Client: My target is a Dot/Icm secretion system substrate from Legionella: MFNEEKSKLIRNTELAALGMDEINKRFPLGALNRKDVVATLPAEVYKEQLLLLFTIRNMIRDKDFKADHLFQFLQAAQCGEMTFFAVCRIEEACPEAKVEAVSLKHHEMVVIGRKKNSDPKNILTWGKNAVICDPWAKMSYMATSFFKVRDETPHIPFFVKEGEEIQEHFLAGNPSIIS

The starting design is a 75-residue minibinder: VVMSIEEFIEYVEEMYESAKETLISNLKYFNPDDDDLSEEELEELKERARRKLLRLFKKIANDDGERHFRFRDFV

A model of the two together, with the target as the first chain:
């Protein structure tokens, strides 16, 4: 599947799907800050998951814990945790791929195959082979389609206007956990 | 540099207390018509979360024949 003779776009699209699948397996209850998830979970379940999530985030901010160990009992997460683990799993599957976390004003997601030396703050420079993996939104798409996807999904909190800079993002292997 | 079970319980309690306001705000955002969590409900949630984190700590703690967990196994 990760044959170098395939186009980079096809490979990156397949890696995005892998990242989505891995996150669905790891967090089967979904995202704790999506209204559709909150509406369908038993109240005690989502409250416990939220408390664990916020407590673990505080522990990670306070001391240099290994995130994989602390998150073993979470069945749901938010966009930051999903992005962190998706980057990790995609890197394991394809160490040669460029995999990065992308921070937006109120959202985080993964980019695979951003063009070398492109402007990390300007998604329009990321090239035709860059693929977004967004497990929170349950979507993957070419980065060149970002503004079309944003316009077609107004319930997702991208809050990025065309021409605005995207906030900085981190290199693969060192994604930040959203505070 | 080893953390005892008692030290871990206190540490998790501190982390929980600083997370409590964030939890309450999140619940109000998603369920604005629901009653606020009672102190009893908050204590029950805390106890369940503490037990899960304690199980994790015991599972991966490096025990050298004493009842202390090794903090370094989390770093």
């Amino acid at each position: 599947m990760f044959n170098e003779e395939k186009s980079k776009l096809i490979r990156n699209t397949e890696l995005a799907a892998l990242g989505m699948d891995e996150i669905n397996k790891r967090f089967p209850l979904g995202a704790l800050n999506r209204k559709d998830v909150v509406a369908t979970l038993p109240a005690e379940v989502y409250k416990e998951q939220l408390l664990l999530l916020f407590t673990i985030r505080n522990m990670i901010r306070d001391k240099d814990f290994k995130a994989d160990h602390l998150f073993q009992f979470l069945q749901a997460a938010q966009c930051g945790e999903m992005t962190f683990f998706a980057v990790c799993r995609i890197e394991e599957a394809c160490p040669e791929a460029k995999v990065e976390a992308v921070s937006l004003k109120h959202h985080e997601m993964v980019v695979i195959g951003r063009k070398k030396n492109s402007d990390p703050k300007n998604i329009l420079t990321w090239g035709k082979n860059a693929v977004i993996c967004d497990p929170w939104a349950k979507m993957s798409y070419m980065a060149t389609s970002f503004f079309k996807v944003r316009d077609e999904t107004p319930h997702i909190p991208f809050f990025v206007k065309e021409g605005e800079e995207i906030q900085e993002h981190f290199l693969a292997g060192n994604p930040s956990i959203i505070s | 540099v080893v953390m005892s079970i008692e030290e871990f319980i206190e540490y998790v309690e501190e982390m929980y207390e600083s997370a409590k306001e964030t939890l309450i705000s999140n619940l109000k955002y998603f369920n604005p018509d629901d009653d606020d969590l009672s102190e009893e409900e908050l204590e029950e949630l805390k106890e369940r979360a503490r037990r899960k984190l304690l199980r994790l700590f015991k599972k991966i703690a490096n025990d050298d024949g004493e009842r202390h967990f090794r903090f370094r196994d989390f770093v």

Where does it sit?

Consultant: Its two helices lie mainly against a target helix that presents hydrophobic L50, L51, L52, F54 and M59 among polar residues such as E48, N58 and D62. All structures and outcomes here come from computation, not experiment. Each trial makes one change to the best design so far, called the parent.

Client: Binder A49, in the second helix, touches target L51 and L52. What is the expected binding outcome of A49N?

Consultant: Probably unchanged binding, so the parent stays. Asparagine touches the same leucines, which suggests there is room for it but little for its amide to gain.

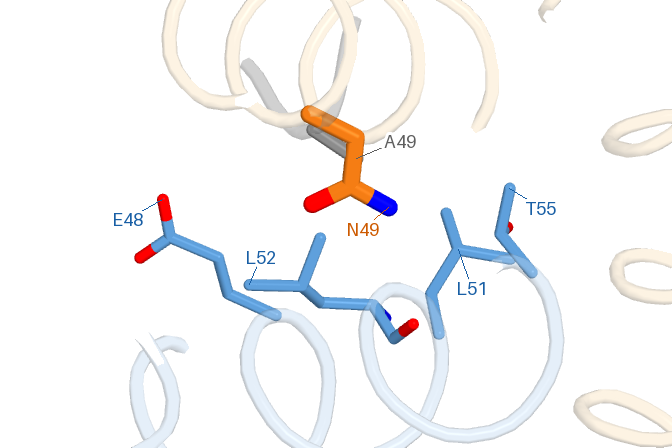
A49N is shown near target E48, L51, L52 and T55, with the old side chain gray, the new one orange and target residues blue. In every panel, a dashed line is a polar contact in that particular model; the text counts only contacts that most of the models share.

Client: Binder A19, in the first helix, rests against target F54 and T55. Suppose A19M were introduced. What would happen to binding?

Consultant: It would probably weaken, and alanine stays. The variant has no reliably predicted placement, so contacts cannot explain the result, though methionine may be too long for the space.

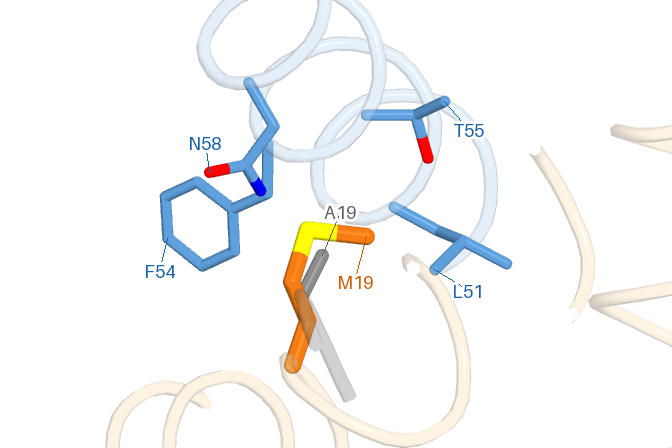
A19M is shown with target L51, F54, T55 and N58.

Client: Binder L53, in the second helix, meets target L52 and I56. Does L53K strengthen the binder's hold?

Consultant: No, predicted binding gets weaker, so leucine stays. The bound arrangement is again uncertain. Placing a charge against hydrophobic side chains is a plausible cost.

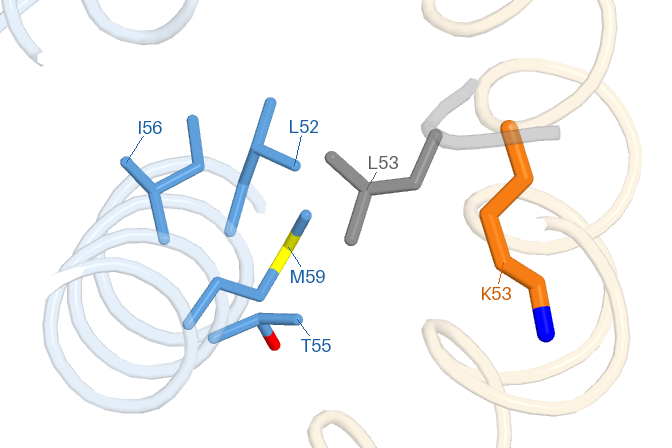
L53K is shown with target L52, T55, I56 and M59.

Client: Binder loop residue N31 only grazes target V38. True or false: the N31D variant and the parent bind about equally?

Consultant: True, as modelled, and the change is not kept. Aspartate makes no lasting target contact, while binder L53 and L56 lose target I56 and Q72, respectively. Position 31 seems too peripheral for its charge to matter much.

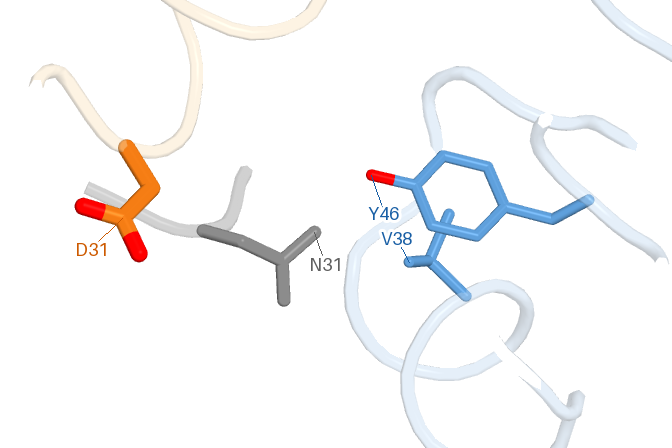
N31D is shown with target V38 and Y46.

Client: Binder N26, in the first helix, lies against target L50 and F54. Is N26Q a gain, a loss or neutral for binding?

Consultant: A large predicted gain, and this variant becomes the parent. Glutamine keeps both contacts and adds hydrogen bonds to target Y46, Q78 and the backbone of L32. Its extra methylene probably lets the same amide group reach partners that asparagine cannot.

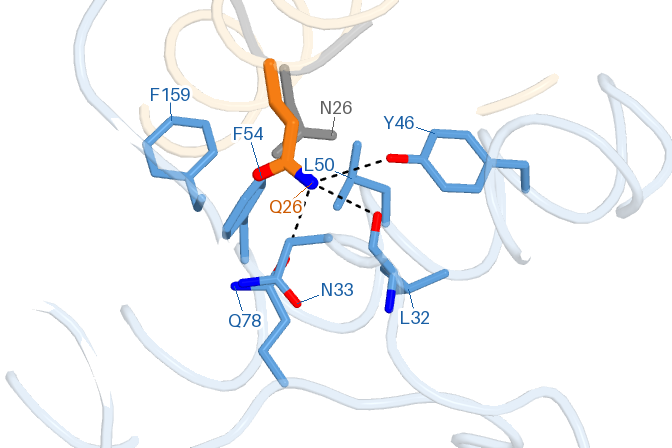
N26Q is shown with target L32, Y46, L50, F54 and Q78.

Client: Binder Q26 now has those hydrogen bonds and touches target L50 and F54. What is the expected outcome of Q26R?

Consultant: Probably greatly diminished binding, so glutamine stays. Arginine retains only the contact with target F54. New interactions elsewhere, including a salt bridge from binder D73 to target R61, do not compensate. Arginine's side chain is longer and cannot accept hydrogen bonds, so it likely fits poorly where an amide can both donate and accept.

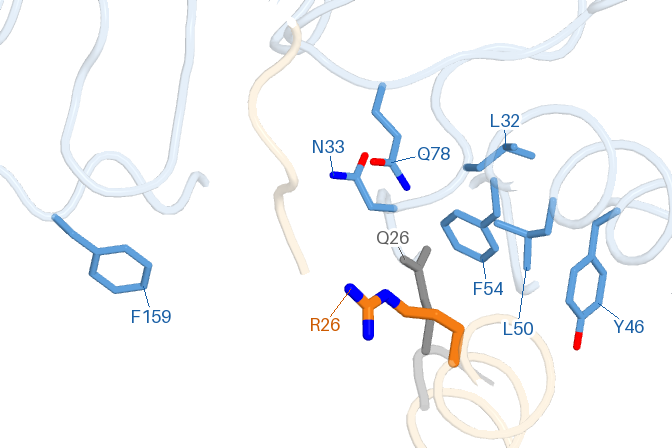
Q26R is shown with target L32, Y46, L50, F54 and Q78.

Client: Binder A19 still sits against target F54 and T55. What would happen with A19D?

Consultant: Binding would probably weaken sharply, and the parent stands. The binder shifts, aspartate touches target N58 instead, and binder Q26 loses target F54. A larger, charged group probably struggles here, since a carboxylate is costly to pull out of water.

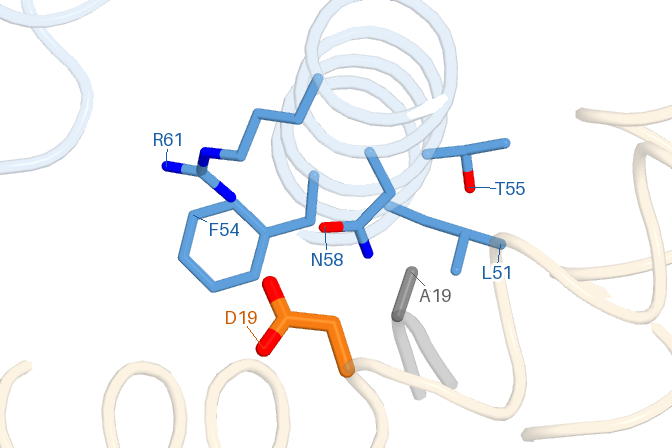
A19D is shown with target L51, F54, T55, N58 and R61.

Client: In the parent carrying Q26, binder L53 touches target L52, T55 and I56. Does L53K strengthen the hold in this setting?

Consultant: No, computed binding gets much weaker, and leucine stays. Once more there is no dependable bound structure to inspect. Losses on both parents suggest that this largely hydrophobic patch suits leucine better than a charged side chain.

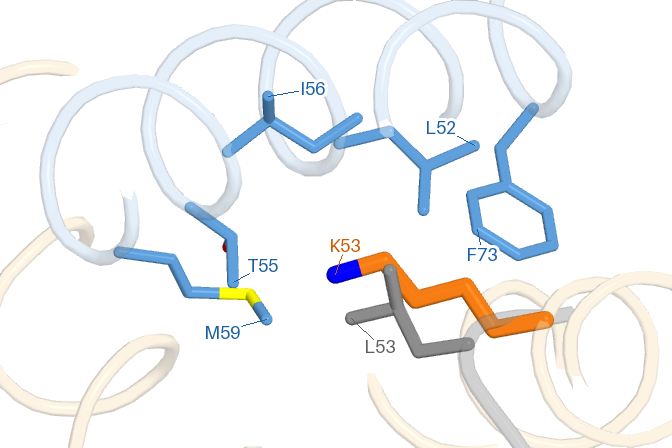
L53K is shown with target L52, T55, I56, M59 and F73.

Client: Binder loop residue F71 leans on target R57 and R61. The claim is that F71E binds about as well as the parent. True or false?

Consultant: True, by prediction, so the parent stays. The binder shifts, glutamate touches target K66, and some other contacts disappear, including binder F69 with target I60. The aromatic ring's contacts with the arginines appear dispensable.

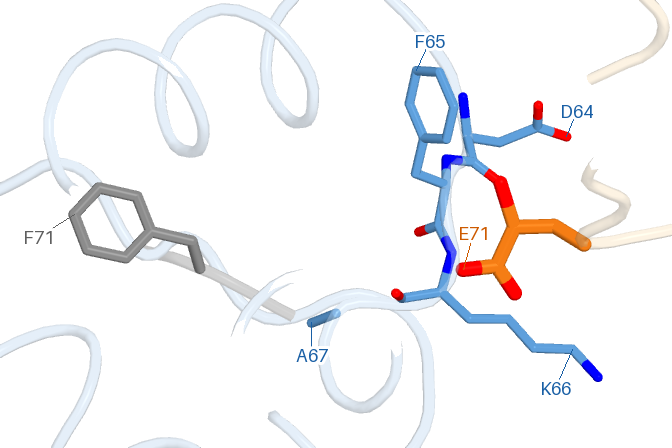
F71E is shown near target D64, F65, K66 and A67, with the parent overlaid on the new pose.

Client: Binder F8, in the first helix, touches target M59. Would you label F8S gain, loss or neutral?

Consultant: A predicted loss, so phenylalanine stays. Serine has no stable target contact, and binder V1 and M3 lose target F65 and K63, although binder F57 picks up target M59. A small polar side chain probably cannot replace the ring's hydrophobic cover.

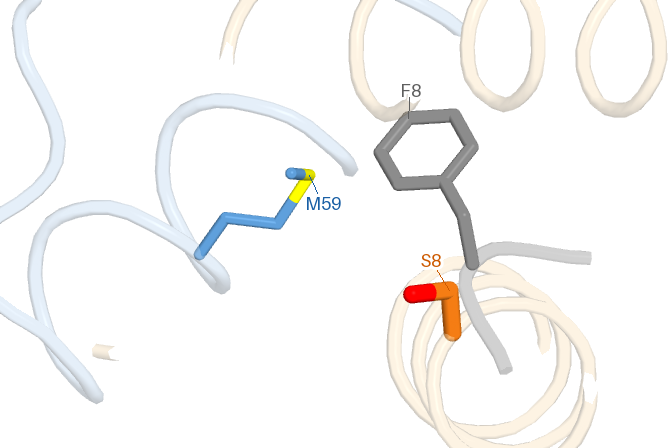
F8S is shown with target M59.

Client: Binder loop residue D63 touches target H69 and hydrogen-bonds to it. What outcome is expected for D63P?

Consultant: Probably unchanged binding, and the parent is retained. Proline has no lasting target contact, and the binder shifts, losing some contacts while its F74 gains target K66. The original hydrogen bond may add little, as is common when water can substitute.

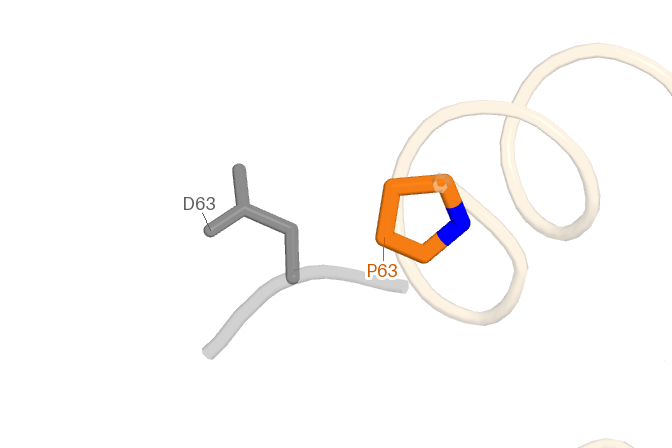
D63P is shown with the parent overlaid on the new pose and no target residue near enough to draw.

Client: Suppose binder F71, against target R57 and R61, were changed by F71N. What would happen to binding?

Consultant: Probably little change at all, so it is not adopted. Asparagine makes no steady contact, and binder F69 loses target I60 and A67. These loop contacts seem to contribute little overall.

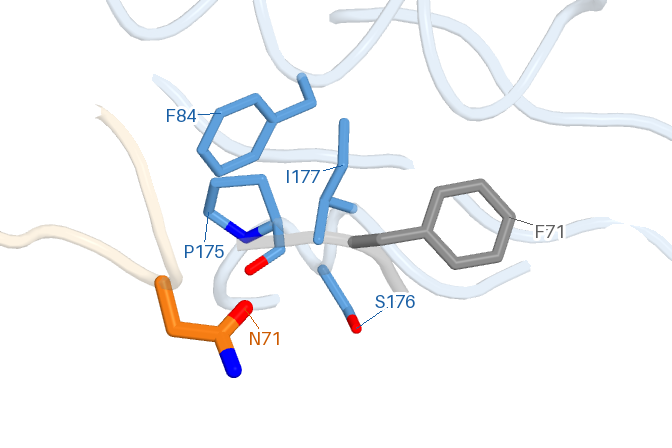
F71N is shown near target F84, P175, S176 and I177, with the parent overlaid on the new pose.

Client: Does F71D, replacing that same ring beside target R57 and R61, strengthen the hold?

Consultant: No, predicted binding stays roughly where it was, and the parent remains. The binder shifts and aspartate finds no stable partner. Nearby arginines do not guarantee a salt bridge, and the similar results for glutamate, asparagine and aspartate suggest a tolerant position.

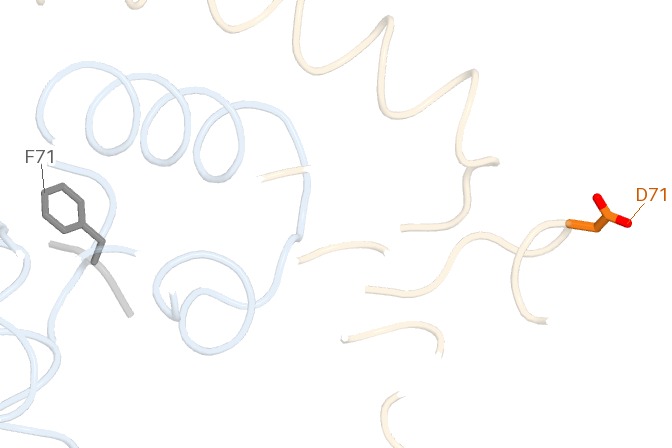
F71D is shown with the parent overlaid on the new pose and no target residue within drawing range.

Client: Binder A19 contacts target F54 and T55. Is A19F a gain, a loss or neutral?

Consultant: A predicted loss, so alanine stays. Phenylalanine touches target L51 as well as F54 and T55, but the binder shifts. Binder M15 loses its backbone hydrogen bond to target N58, and binder Q26 loses target F54. With methionine and aspartate also worse, the likely lesson is that a small residue here lets the helix seat closely.

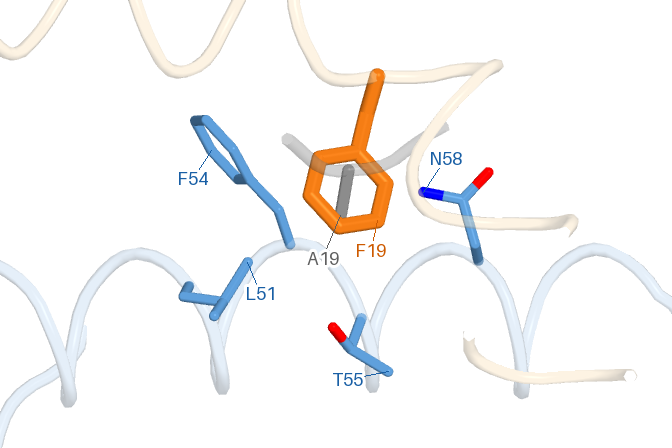
A19F is shown with target L51, F54, T55 and N58.

Client: Binder loop residue G65 makes a backbone hydrogen bond to target H69. What is the expected outcome of G65F?

Consultant: Probably diminished binding, so glycine stays. Phenylalanine finds no lasting contact, the binder moves, and binder D63 also loses target H69. Glycine may permit a loop shape that a bulky residue disfavors. The contacts alone do not settle it, since similar losses accompany neutral changes.

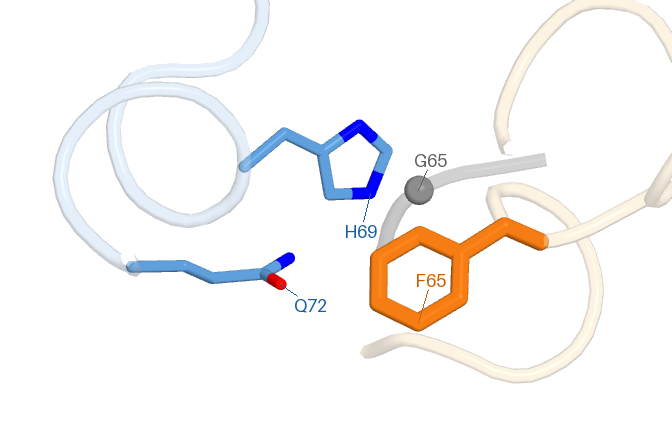
G65F is shown near target H69 and Q72, with the parent overlaid on the new pose.

Client: Binder M15, in the first helix, touches target N58 and M59, with a backbone hydrogen bond to N58. What would happen if M15E were introduced?

Consultant: Binding would probably weaken greatly, so methionine stays. Glutamate keeps the interactions with target N58 but loses M59 and lies close to D62. The binder shifts, and its Y11 no longer rests against target D62. Repulsion between the acids and lost hydrophobic contact likely both contribute.

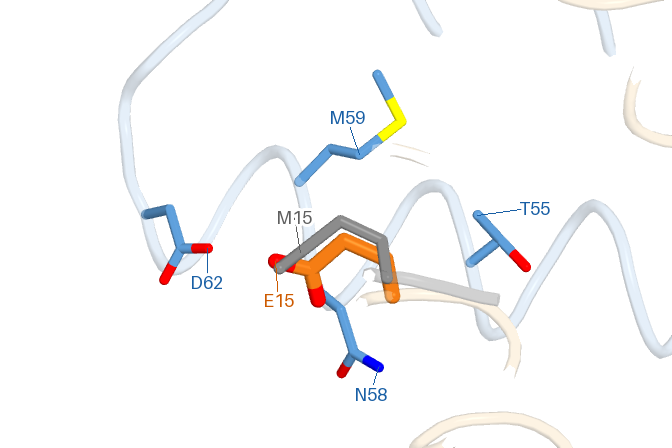
M15E is shown with target T55, N58, M59 and D62.

Client: Binder L23, in the first helix, meets target L50 and L51. Does L23A strengthen the hold?

Consultant: Yes, it strengthens predicted binding, and the variant becomes the parent. Alanine keeps both leucines as neighbors and also touches target F54. Binder Y29 gains target I166 and binder L45 gains target L51, though contacts to target T55 and a hydrogen bond to Q72 are lost. The smaller side chain may let the helix settle more snugly.

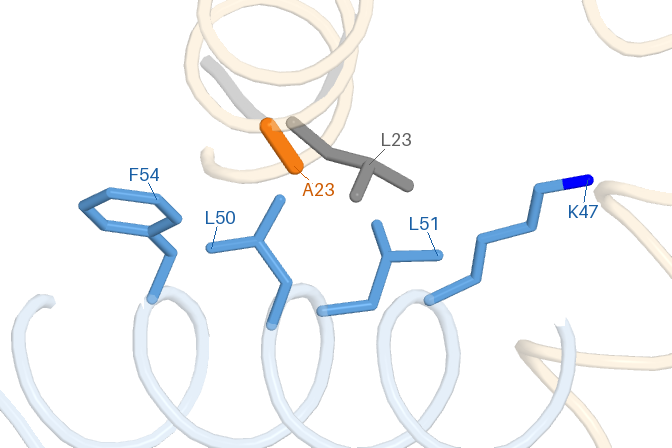
L23A is shown with target K47, L50, L51 and F54.

Client: Which design comes out best overall?

Consultant: The one carrying N26Q and L23A, which has a confidently modelled interface and is predicted to bind far better than the start. Its sequence is: VVMSIEEFIEYVEEMYESAKETAISQLKYFNPDDDDLSEEELEELKERARRKLLRLFKKIANDDGERHFRFRDFV

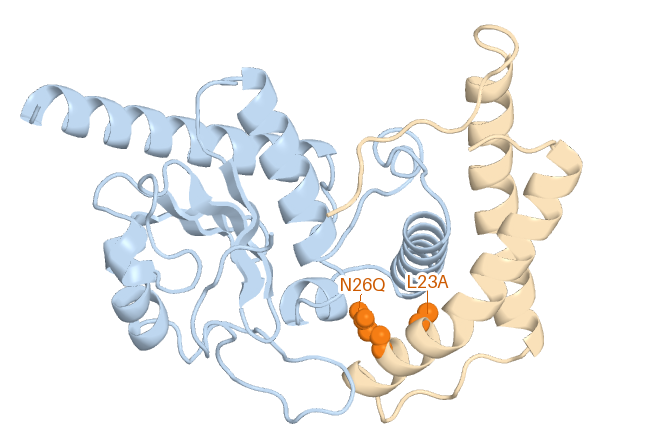
The final complex is shown with the target pale blue, the binder pale orange and the side chains changed by N26Q and L23A as orange spheres.

Client: What does this target want from a binder?

Consultant: The predictions favor a first helix seated closely along target L50, L51, F54, N58 and M59. Small side chains suit binder positions 19 and 23, where alanine does best among those tried. At binder position 26, glutamine appears to offer the reach and chemistry to hydrogen-bond with target Y46, Q78 and the L32 backbone. Larger hydrophobic residues are favored elsewhere: binder F8 and M15 against target M59, and binder L53 against target L52.

The predictions argue against bulk or an acid at binder position 19, an acid at 15, arginine at 26, lysine at 53, serine at 8 and phenylalanine in place of G65. Binder positions 31, 49, 63 and 71 tolerate the changes tried without benefit. Overall, the models favor a close hydrophobic fit, with polar groups placed where they can reach a partner.